Biochemist: The target is a sensory transduction regulator from Aerococcaceae, with this sequence: MSQFKEKFEQLLNEKKLPAKYQEIQKGNHLYRFQFRVSKERVLIVELIIQETDEANFDAQIIYRHVHMLSDYSRQQRALELINELNGARTGYYSLYLAGDGEIYLRNLMRSTQDPLPLYETLVVGSSIARGLQSTFIEELGVSAPIK

The starting minibinder is: RDEEFKAVFEAVKKDPELRQVFRHALGYWGAVAYDDLEDPEFQKLLKELRELARKNAKHPGIDLNDKFLVDLLANFGFYLFDFRQ

Computed backbone of the complex, before any changes:
């Protein structure tokens, strides 16, 4: 894992992608990114890399607050929309509605010692999250403030 | 404009080098440059993207100016799943 972490951080530097690192529970690795999706809005993106002795490992990417549901009477519509979008527009990412009204985009993948696929998955997901902004606003109304 | 975007996205599907530069430009634009078109690294990426798109996209007369390329980056999410079909 230490060799992968070093290669991944070198790749982030080469691509000039700012990241904040933190070790979390069980020695897992958290990277935080910010991706701007409009003049007024930046999304926090959280990447968690499994600590393991295995050559291949799990990585999870969460694009936080793609939308915040402001009107819970729209919960059924939000779930229907999410199901439609997951079938047609999110590829190997998935949208979820959390109990507090957060709609987030998630990828869980198996990674190798080559950092390139993880980097590519990270940046492609930011494009999907950006592209969905207007769809959620049109269908569900203006996103509520992040609490 | 839709047909011009599709021509470039079809090229992105087929050419590994164009795909790599496209993803690099997408990440840097979203995380760093966004509205700053004069950012030197972003201009370098737009130049590379333009050169590879001109070589690989099958659409005569396509205008690959900076605005078109930024709009292309902004619209990538709408066309991503077509790469998988």
């Amino acid at each position: 894992m230490s060799q992968f972490k070093e290669k991944f951080e070198q790749l982030l530097n080469e691509k000039k992608l700012p990241a904040k690192y933190q070790e979390i529970q069980k020695g897992n690795h958290l990277y935080r990114f910010q991706f701007r999706v409009s003049k007024e809005r930046v999304l926090i993106v959280e990447l968690i890399i499994q600590e393991t002795d295995e050559a291949n490992f799990d990585a999870q990417i969460i694009y936080r607050h793609v939308h915040m549901l402001s009107d819970y009477s729209r919960q059924q519509r939000a779930l229907e929309l999410i199901n439609e979008l997951n079938g047609a527009r999110t590829g190997y990412y998935s949208l979820y509605l959390a109990g507090d009204g957060e709609i987030y985009l998630r990828n869980l993948m198996r990674s190798t010692q080559d950092p390139l696929p993880l980097y590519e998955t990270l940046v492609v997901g930011s494009s999907i999250a950006r592209g969905l902004q207007s769809t959620f606003i049109e269908e569900l109304g203006v996103s509520a403030p992040i609490k | 404009r839709d047909e011009e975007f599709k021509a470039v996205f079809e090229a992105v599907k087929k050419d590994p080098e164009l795909r790599q530069v496209f993803r690099h430009a997408l990440g840097y634009w979203g995380a760093v440059a966004y509205d700053d078109l004069e950012d030197p690294e972003f201009q370098k990426l737009l130049k590379e993207l333009r050169e590879l798109a001109r070589k690989n996209a099958k659409h005569p007369g396509i205008d690959l100016n900076d605005k078109f390329l930024v709009d292309l980056l902004a619209n990538f999410g709408f066309y991503l799943f077509d790469f998988r079909q």

Structural biologist: Every structure and outcome here reflects how a prediction model sees the interface, not a laboratory measurement.

Biochemist: What does Arg23→Phe do in the binder's second helix?

Structural biologist: It brings a large predicted gain and is carried forward. Arginine lies against target Glu120 and Val124, forming a salt bridge with the glutamate. Phenylalanine gives up that bridge but keeps both neighbors, which suggests that a nonpolar ring beside the valine is worth more than the charge pair.

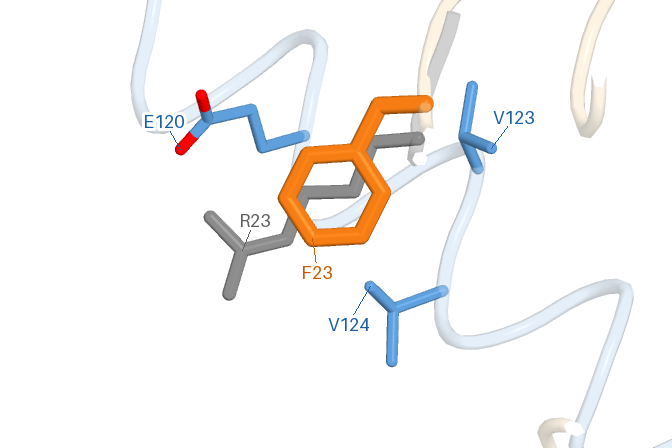
Arg23→Phe near target Glu120 and Val124, with the old side chain gray, the new one orange and target residues blue. Throughout, dashed lines are the polar contacts of just the one model drawn; a bond that most other predictions lack is treated as absent in the text.

Biochemist: And Gly30→Asp, in the same helix?

Structural biologist: That is computed to be unfavorable against the best design so far, so glycine stays. The backbone hydrogen bond to target Arg36 survives, and aspartate adds contact with target Phe35, a hydrogen bond to Ser126 and a salt bridge with Arg130. Those additions don't explain the loss; perhaps stripping water from the carboxylate costs more than they return.

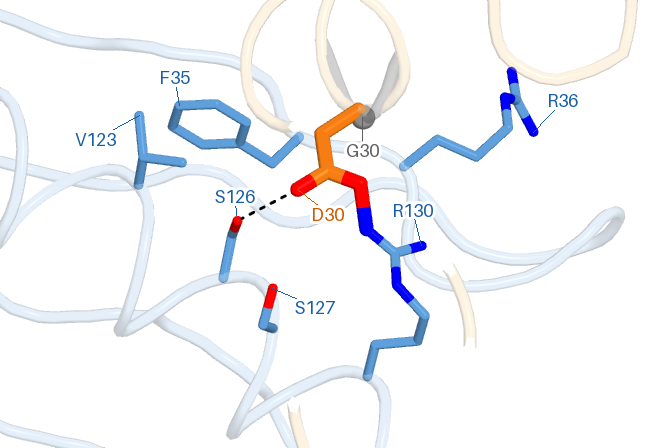
Gly30→Asp beside target Phe35, Arg36, Ser126 and Arg130.

Biochemist: How about Val32→Ile + Phe81→Asn, in helices two and four?

Structural biologist: The modelled interaction gets much weaker, and neither is kept. Isoleucine retains valine's contact with target Pro18 and also reaches Lys16. Binder Phe81 covers target Thr90, Gly91 and Ile128, whereas the smaller, polar asparagine touches Ala88 and hydrogen-bonds to the Gly91 backbone. Either replacement could be responsible.

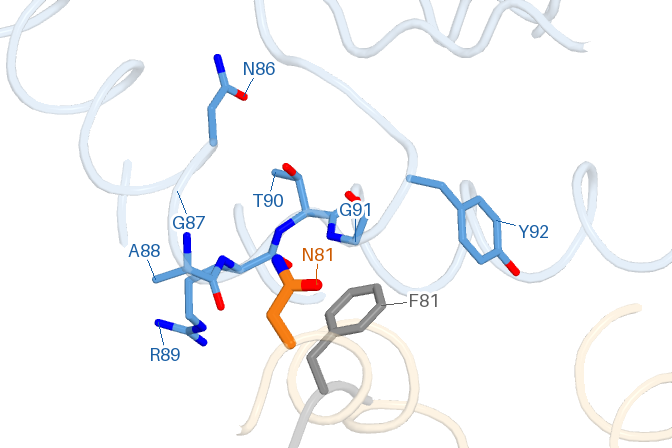
Phe81→Asn beside target Ala88, Thr90 and Gly91.

Biochemist: What happens with Leu80→Val + Phe81→Asn?

Structural biologist: This candidate is predicted to bind more tightly and becomes the best design so far. Leucine only grazes target Val124, while valine settles against Ile128. Asparagine trades the ring's packing for a hydrogen bond to the target's Ala88 backbone, and binder Gly77 loses its backbone bond to target Ser127. Asn81 can therefore be part of a gain, perhaps helped by valine's nonpolar fit, but neither effect is isolated.

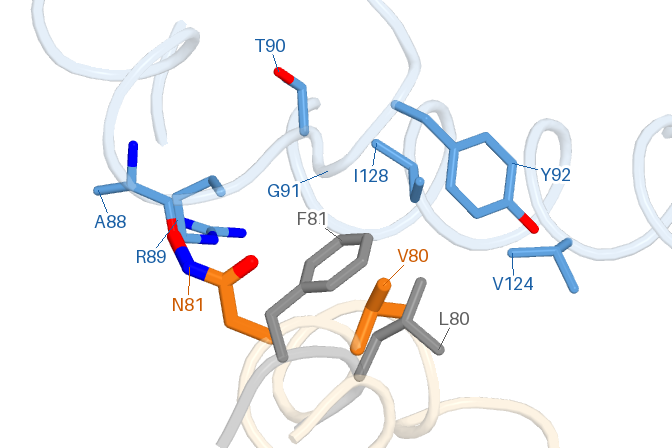
Leu80→Val + Phe81→Asn near target Ala88, Gly91, Val124 and Ile128.

Biochemist: And Tyr34→Asp + Asp66→Asn?

Structural biologist: A large predicted loss, so both are dropped. From a binder loop, Tyr34 rests on the target strand at Arg36 and Ser38 and hydrogen-bonds to Arg130. Aspartate keeps only Arg36, though with a salt bridge. Binder position 66, in helix four, has no lasting target contact either way, so I suspect the missing ring, without excluding an effect on the binder's fold.

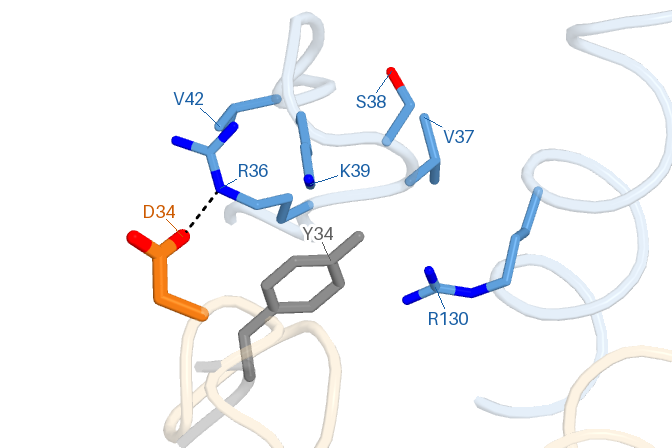
Tyr34→Asp near target Arg36, Ser38 and Arg130.

Biochemist: What about Phe76→His, in helix four?

Structural biologist: It is computed to be strongly unfavorable, and phenylalanine stays. The original ring sits against target Val124; with histidine, the binder cannot be placed reliably. A polar ring probably suits that nonpolar spot poorly.

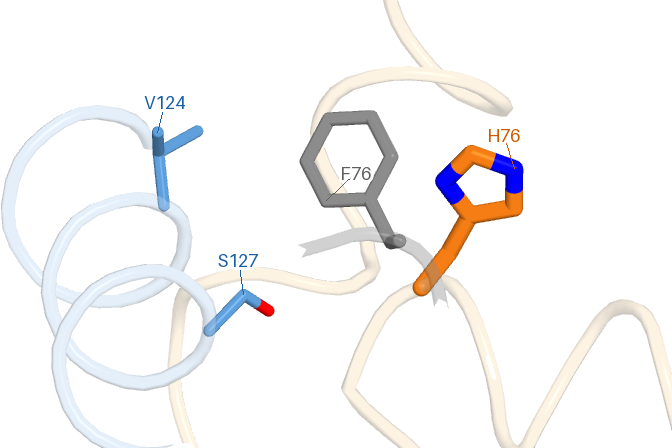
Phe76→His, laid onto the earlier design's pose, beside target Val124 and Ser127.

Biochemist: And Phe78→Tyr, two residues along?

Structural biologist: The prediction is essentially unchanged, so it isn't adopted. Both rings meet target Gly131, and tyrosine also touches Arg89 and hydrogen-bonds to Ser134. That bond may merely replace one made with water.

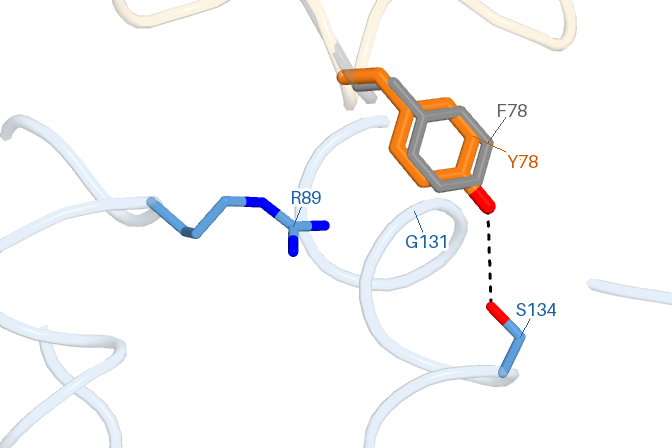
Phe78→Tyr near target Arg89, Gly131 and Ser134.

Biochemist: How does Tyr34→Phe + Gly77→Ala fare?

Structural biologist: It is computed to be about neutral, and neither is retained. Phenylalanine still covers target Arg36 and Ser38 but loses the hydrogen bond to Arg130. Where glycine skims target Ser127 and Ile128, alanine's backbone bonds to Ser127, while binder Phe78 leaves target Gly131. The tyrosine hydroxyl looks dispensable, unless the two replacements offset each other.

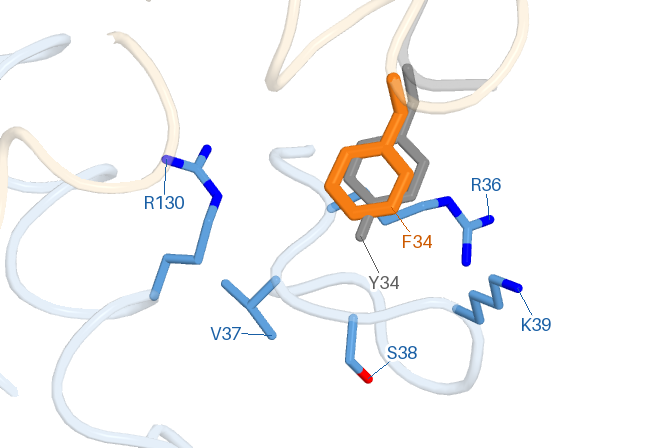
Tyr34→Phe beside target Arg36, Ser38 and Arg130.

Biochemist: What does Phe76→Tyr give?

Structural biologist: The modelled interaction gets weaker, so Phe76 remains. Its packing on target Val124 gives way to glancing contact with Val124 and Ser127. As with histidine, added polarity seems unwelcome, although tyrosine's extra length could also matter.

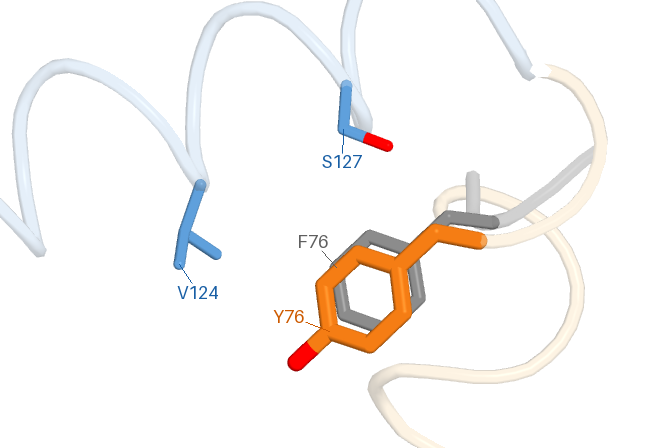
Phe76→Tyr beside target Val124 and Ser127.

Biochemist: And Val32→Trp?

Structural biologist: That candidate is predicted to bind far more weakly and is set aside. Tryptophan keeps the contact with target Pro18 and adds a hydrogen bond to the Lys16 backbone. The contacts don't account for the loss, but such a bulky ring may fit awkwardly against this target loop.

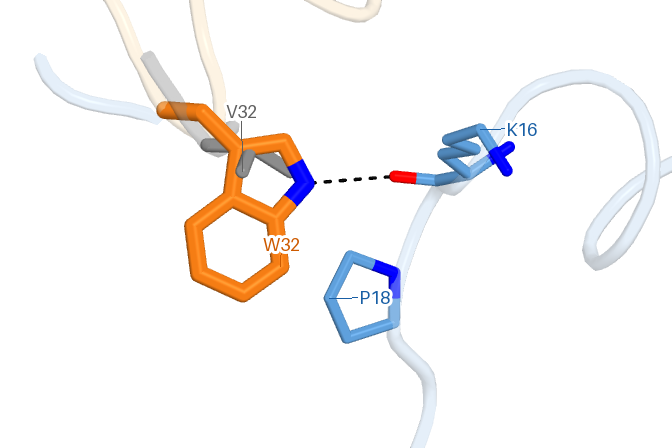
Val32→Trp next to target Lys16 and Pro18.

Biochemist: What about Phe78→Leu?

Structural biologist: It is computed to be favorable and joins the best design so far. Both side chains rest on target Gly131, so the contacts offer no explanation. Since tyrosine makes little difference here, a smaller aliphatic group may simply fit the target helix better than either ring.

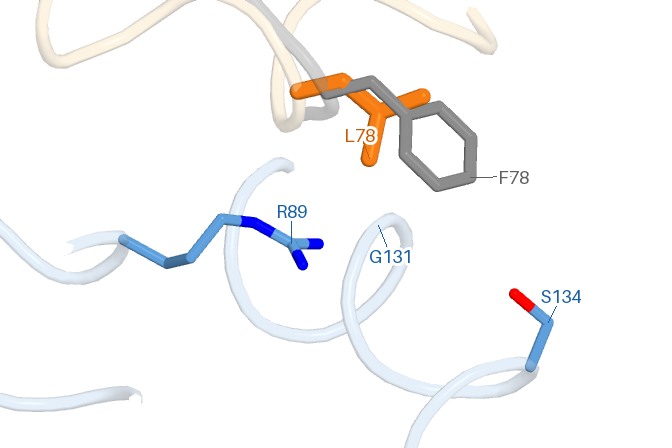
Phe78→Leu near target Arg89, Gly131 and Ser134.

Biochemist: How about His24→Ala + Gly77→Lys?

Structural biologist: There is a predicted loss, and neither is kept. In helix two, histidine lies along target Lys15 and hydrogen-bonds to its backbone; alanine hardly reaches it. The new lysine finds no stable partner. Despite some new contacts elsewhere, binder Val80 loses target Val124 and Ile128, and binder Asn81 loses its bond to target Ala88. The cost could come from either site.

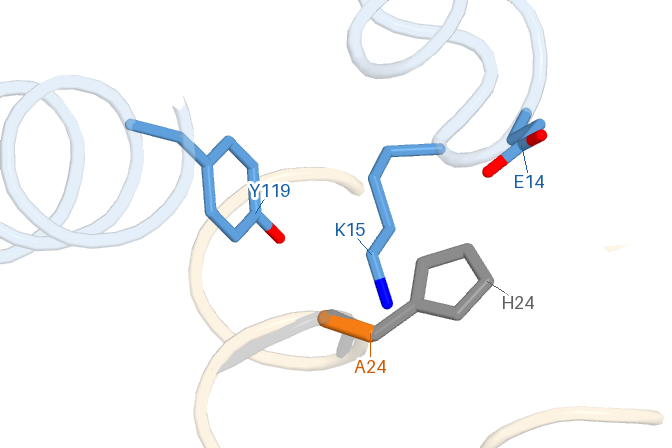
His24→Ala near target Glu14, Lys15 and Tyr119.

Biochemist: And Leu26→Met + Ala74→Tyr, in helices two and four?

Structural biologist: The pair is predicted to bind more weakly and is left behind. Methionine keeps leucine's contact with target Val123 and adds Ser127, while tyrosine leans on target Arg130, which alanine only brushes. However, binder Val80 loses target Val124, so the larger side chains may shift the neighboring packing.

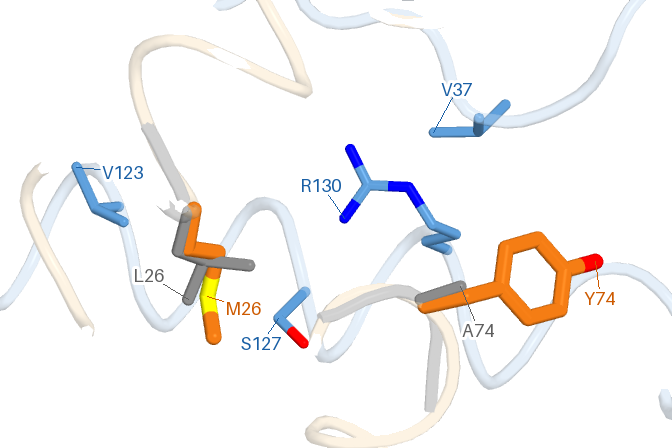
Leu26→Met + Ala74→Tyr near target Val123, Ser127 and Arg130.

Biochemist: What comes of Leu26→Asn + Tyr34→Arg?

Structural biologist: The modelled interaction gets far weaker, so both originals stay. Leucine contacts target Val123 and tyrosine contacts target Arg36 and Ser38, but this candidate's placement is too uncertain to assign new contacts. A polar amide beside valine, or a positive charge beside arginine, could each be costly.

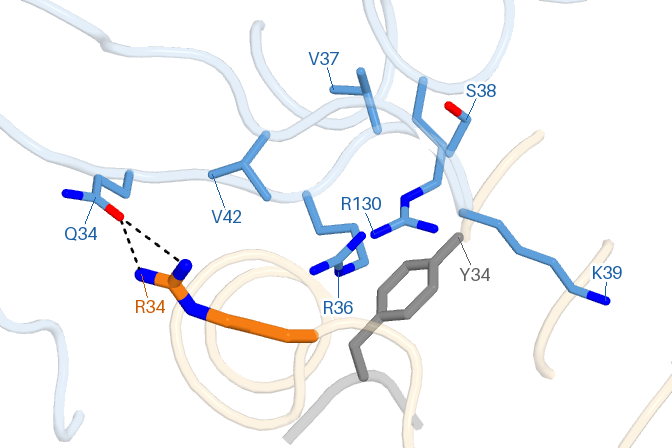
Tyr34→Arg with target Arg36, Ser38 and Arg130.

Biochemist: And Leu26→Val + Phe76→Ile?

Structural biologist: That is a large predicted loss, and neither carries forward. Valine still meets target Val123, and isoleucine keeps target Val124 while adding Ser127, but binder Val80 loses its own contact with that Val124. Both new residues branch close to the backbone, which may suit these helices less well even though they remain nonpolar.

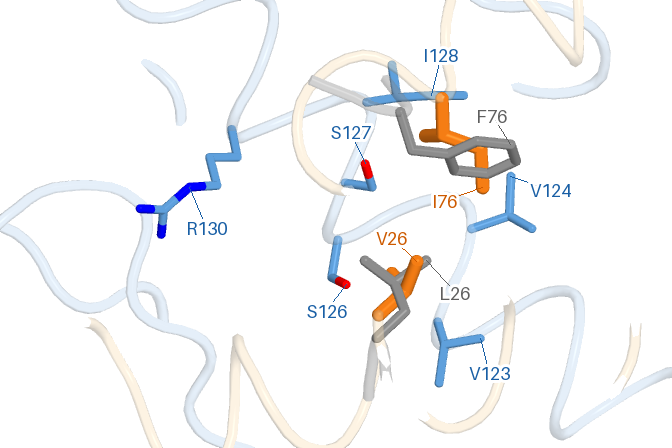
Leu26→Val + Phe76→Ile beside target Val123, Val124 and Ser127.

Biochemist: What about Tyr28→Ala + Arg84→Tyr?

Structural biologist: It is computed to be strongly unfavorable and is discarded. In helix four, the new tyrosine reaches target Tyr92, where arginine only grazes Gly91. In helix two, alanine gives up the ring's contact with target Lys16, and binder Ala31 and Val32 lose target Phe35 and Pro18. Tyr28 may brace that whole patch, though this pair cannot prove it.

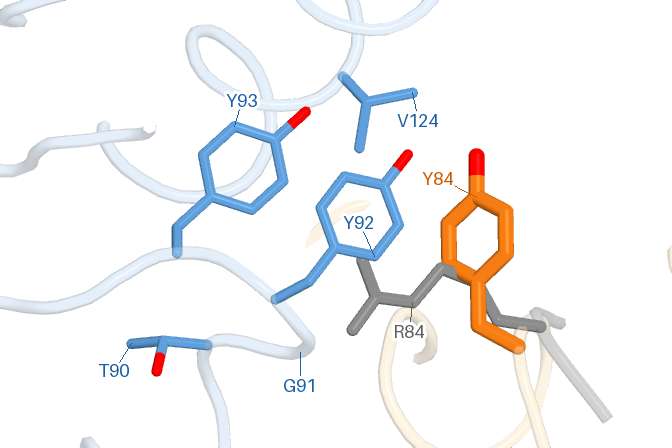
Arg84→Tyr near target Gly91 and Tyr92.

Biochemist: How does Val32→His compare?

Structural biologist: Binding is predicted to be weaker, so valine stays. Like tryptophan, histidine keeps target Pro18 and bonds to the Lys16 backbone. Both outcomes, along with the paired isoleucine candidate, are consistent with a site that prefers something as compact as valine.

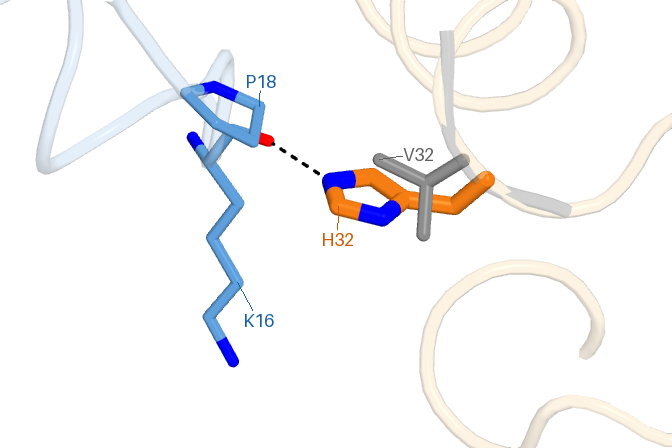
Val32→His next to target Lys16 and Pro18.

Biochemist: And Gln20→Asp + Arg84→Leu?

Structural biologist: The modelled interaction gets stronger, and both are kept. In helix two, glutamine scarcely touches target Lys15 and Leu116, whereas aspartate forms a salt bridge with that lysine. Leucine replaces arginine's light contact with target Gly91 by nestling against Tyr92, and binder Arg19 gains a salt bridge to target Glu120. Charge pairing and nonpolar packing may both contribute.

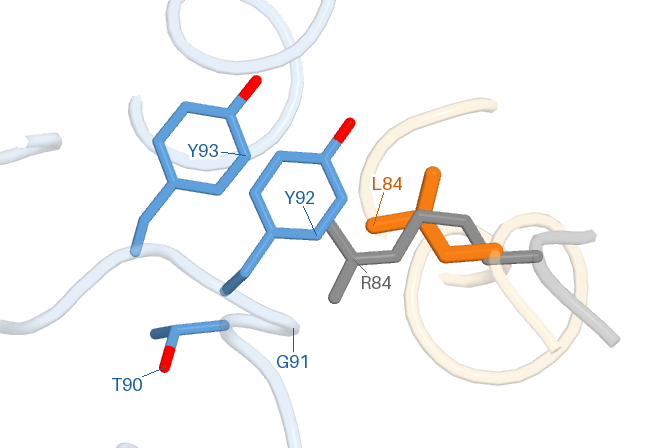
Arg84→Leu near target Gly91 and Tyr92.

Biochemist: What does His24→Gln + Tyr34→Gly do?

Structural biologist: It gives a predicted loss and isn't adopted. Glutamine stays against target Lys15 but lacks histidine's hydrogen bond to its backbone. Glycine abandons target Arg36 and Ser38 and may loosen the binder's loop. Their separate effects are unresolved.

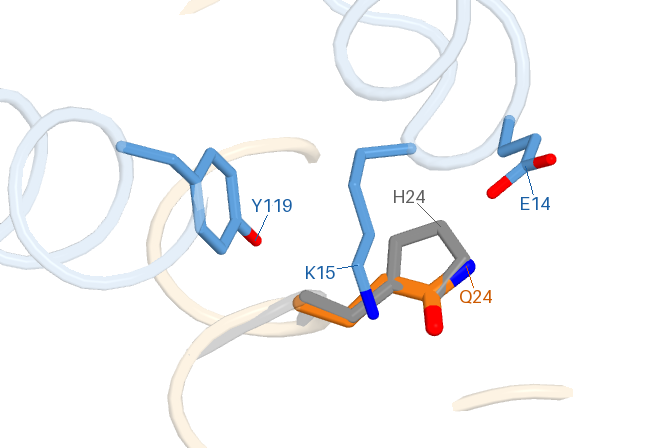
His24→Gln near target Glu14, Lys15 and Tyr119.

Biochemist: Which design ranks highest overall?

Structural biologist: The one carrying Gln20→Asp + Arg23→Phe + Phe78→Leu + Leu80→Val + Phe81→Asn + Arg84→Leu. It shows a large predicted gain over the start, with a confidently modelled interface. Its sequence is: RDEEFKAVFEAVKKDPELRDVFFHALGYWGAVAYDDLEDPEFQKLLKELRELARKNAKHPGIDLNDKFLVDLLANFGLYVNDFLQ

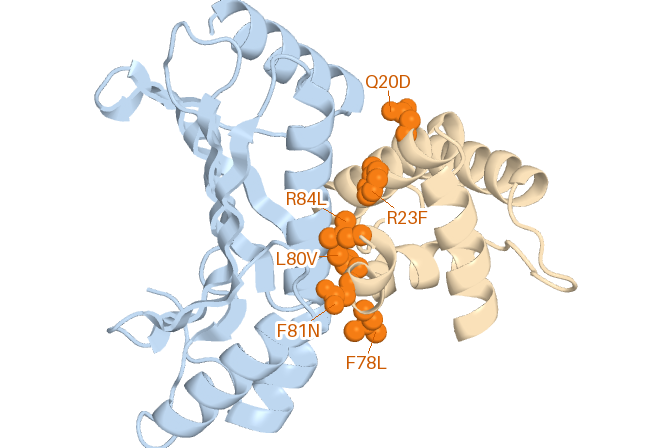
The whole complex, with the target pale blue, the binder pale orange and side chains that differ from the start as orange spheres.

Biochemist: So what does this target want from a binder?

Structural biologist: The predictions favor well-fitted nonpolar side chains along the target helix bearing Val123, Val124, Ile128 and Gly131. On the binder, that means phenylalanine at 23 and 76, leucine at 26 and 78, and valine at 80. Nearby, binder Asn81 hydrogen-bonds to the target backbone at Ala88 and Gly91, and binder Leu84 covers target Tyr92.

At the target strand around Arg36, they favor glycine at binder position 30, bonded backbone to backbone, and an aromatic ring at 34. Along the target's Lys15 to Pro18 stretch, they favor the binder's acidic Asp20, hydrogen-bonding His24, aromatic Tyr28 and compact Val32. The evidence is firmest at binder positions 23, 30, 32, 76 and 78, where replacements appear alone.

They argue against polar rings at binder position 76, bulk at 32 and aspartate at 30, and, less directly, against removing the rings at 28 or 34. Extra hydrogen bonds or salt bridges are not enough by themselves: several candidates gain them and are still predicted to bind more weakly.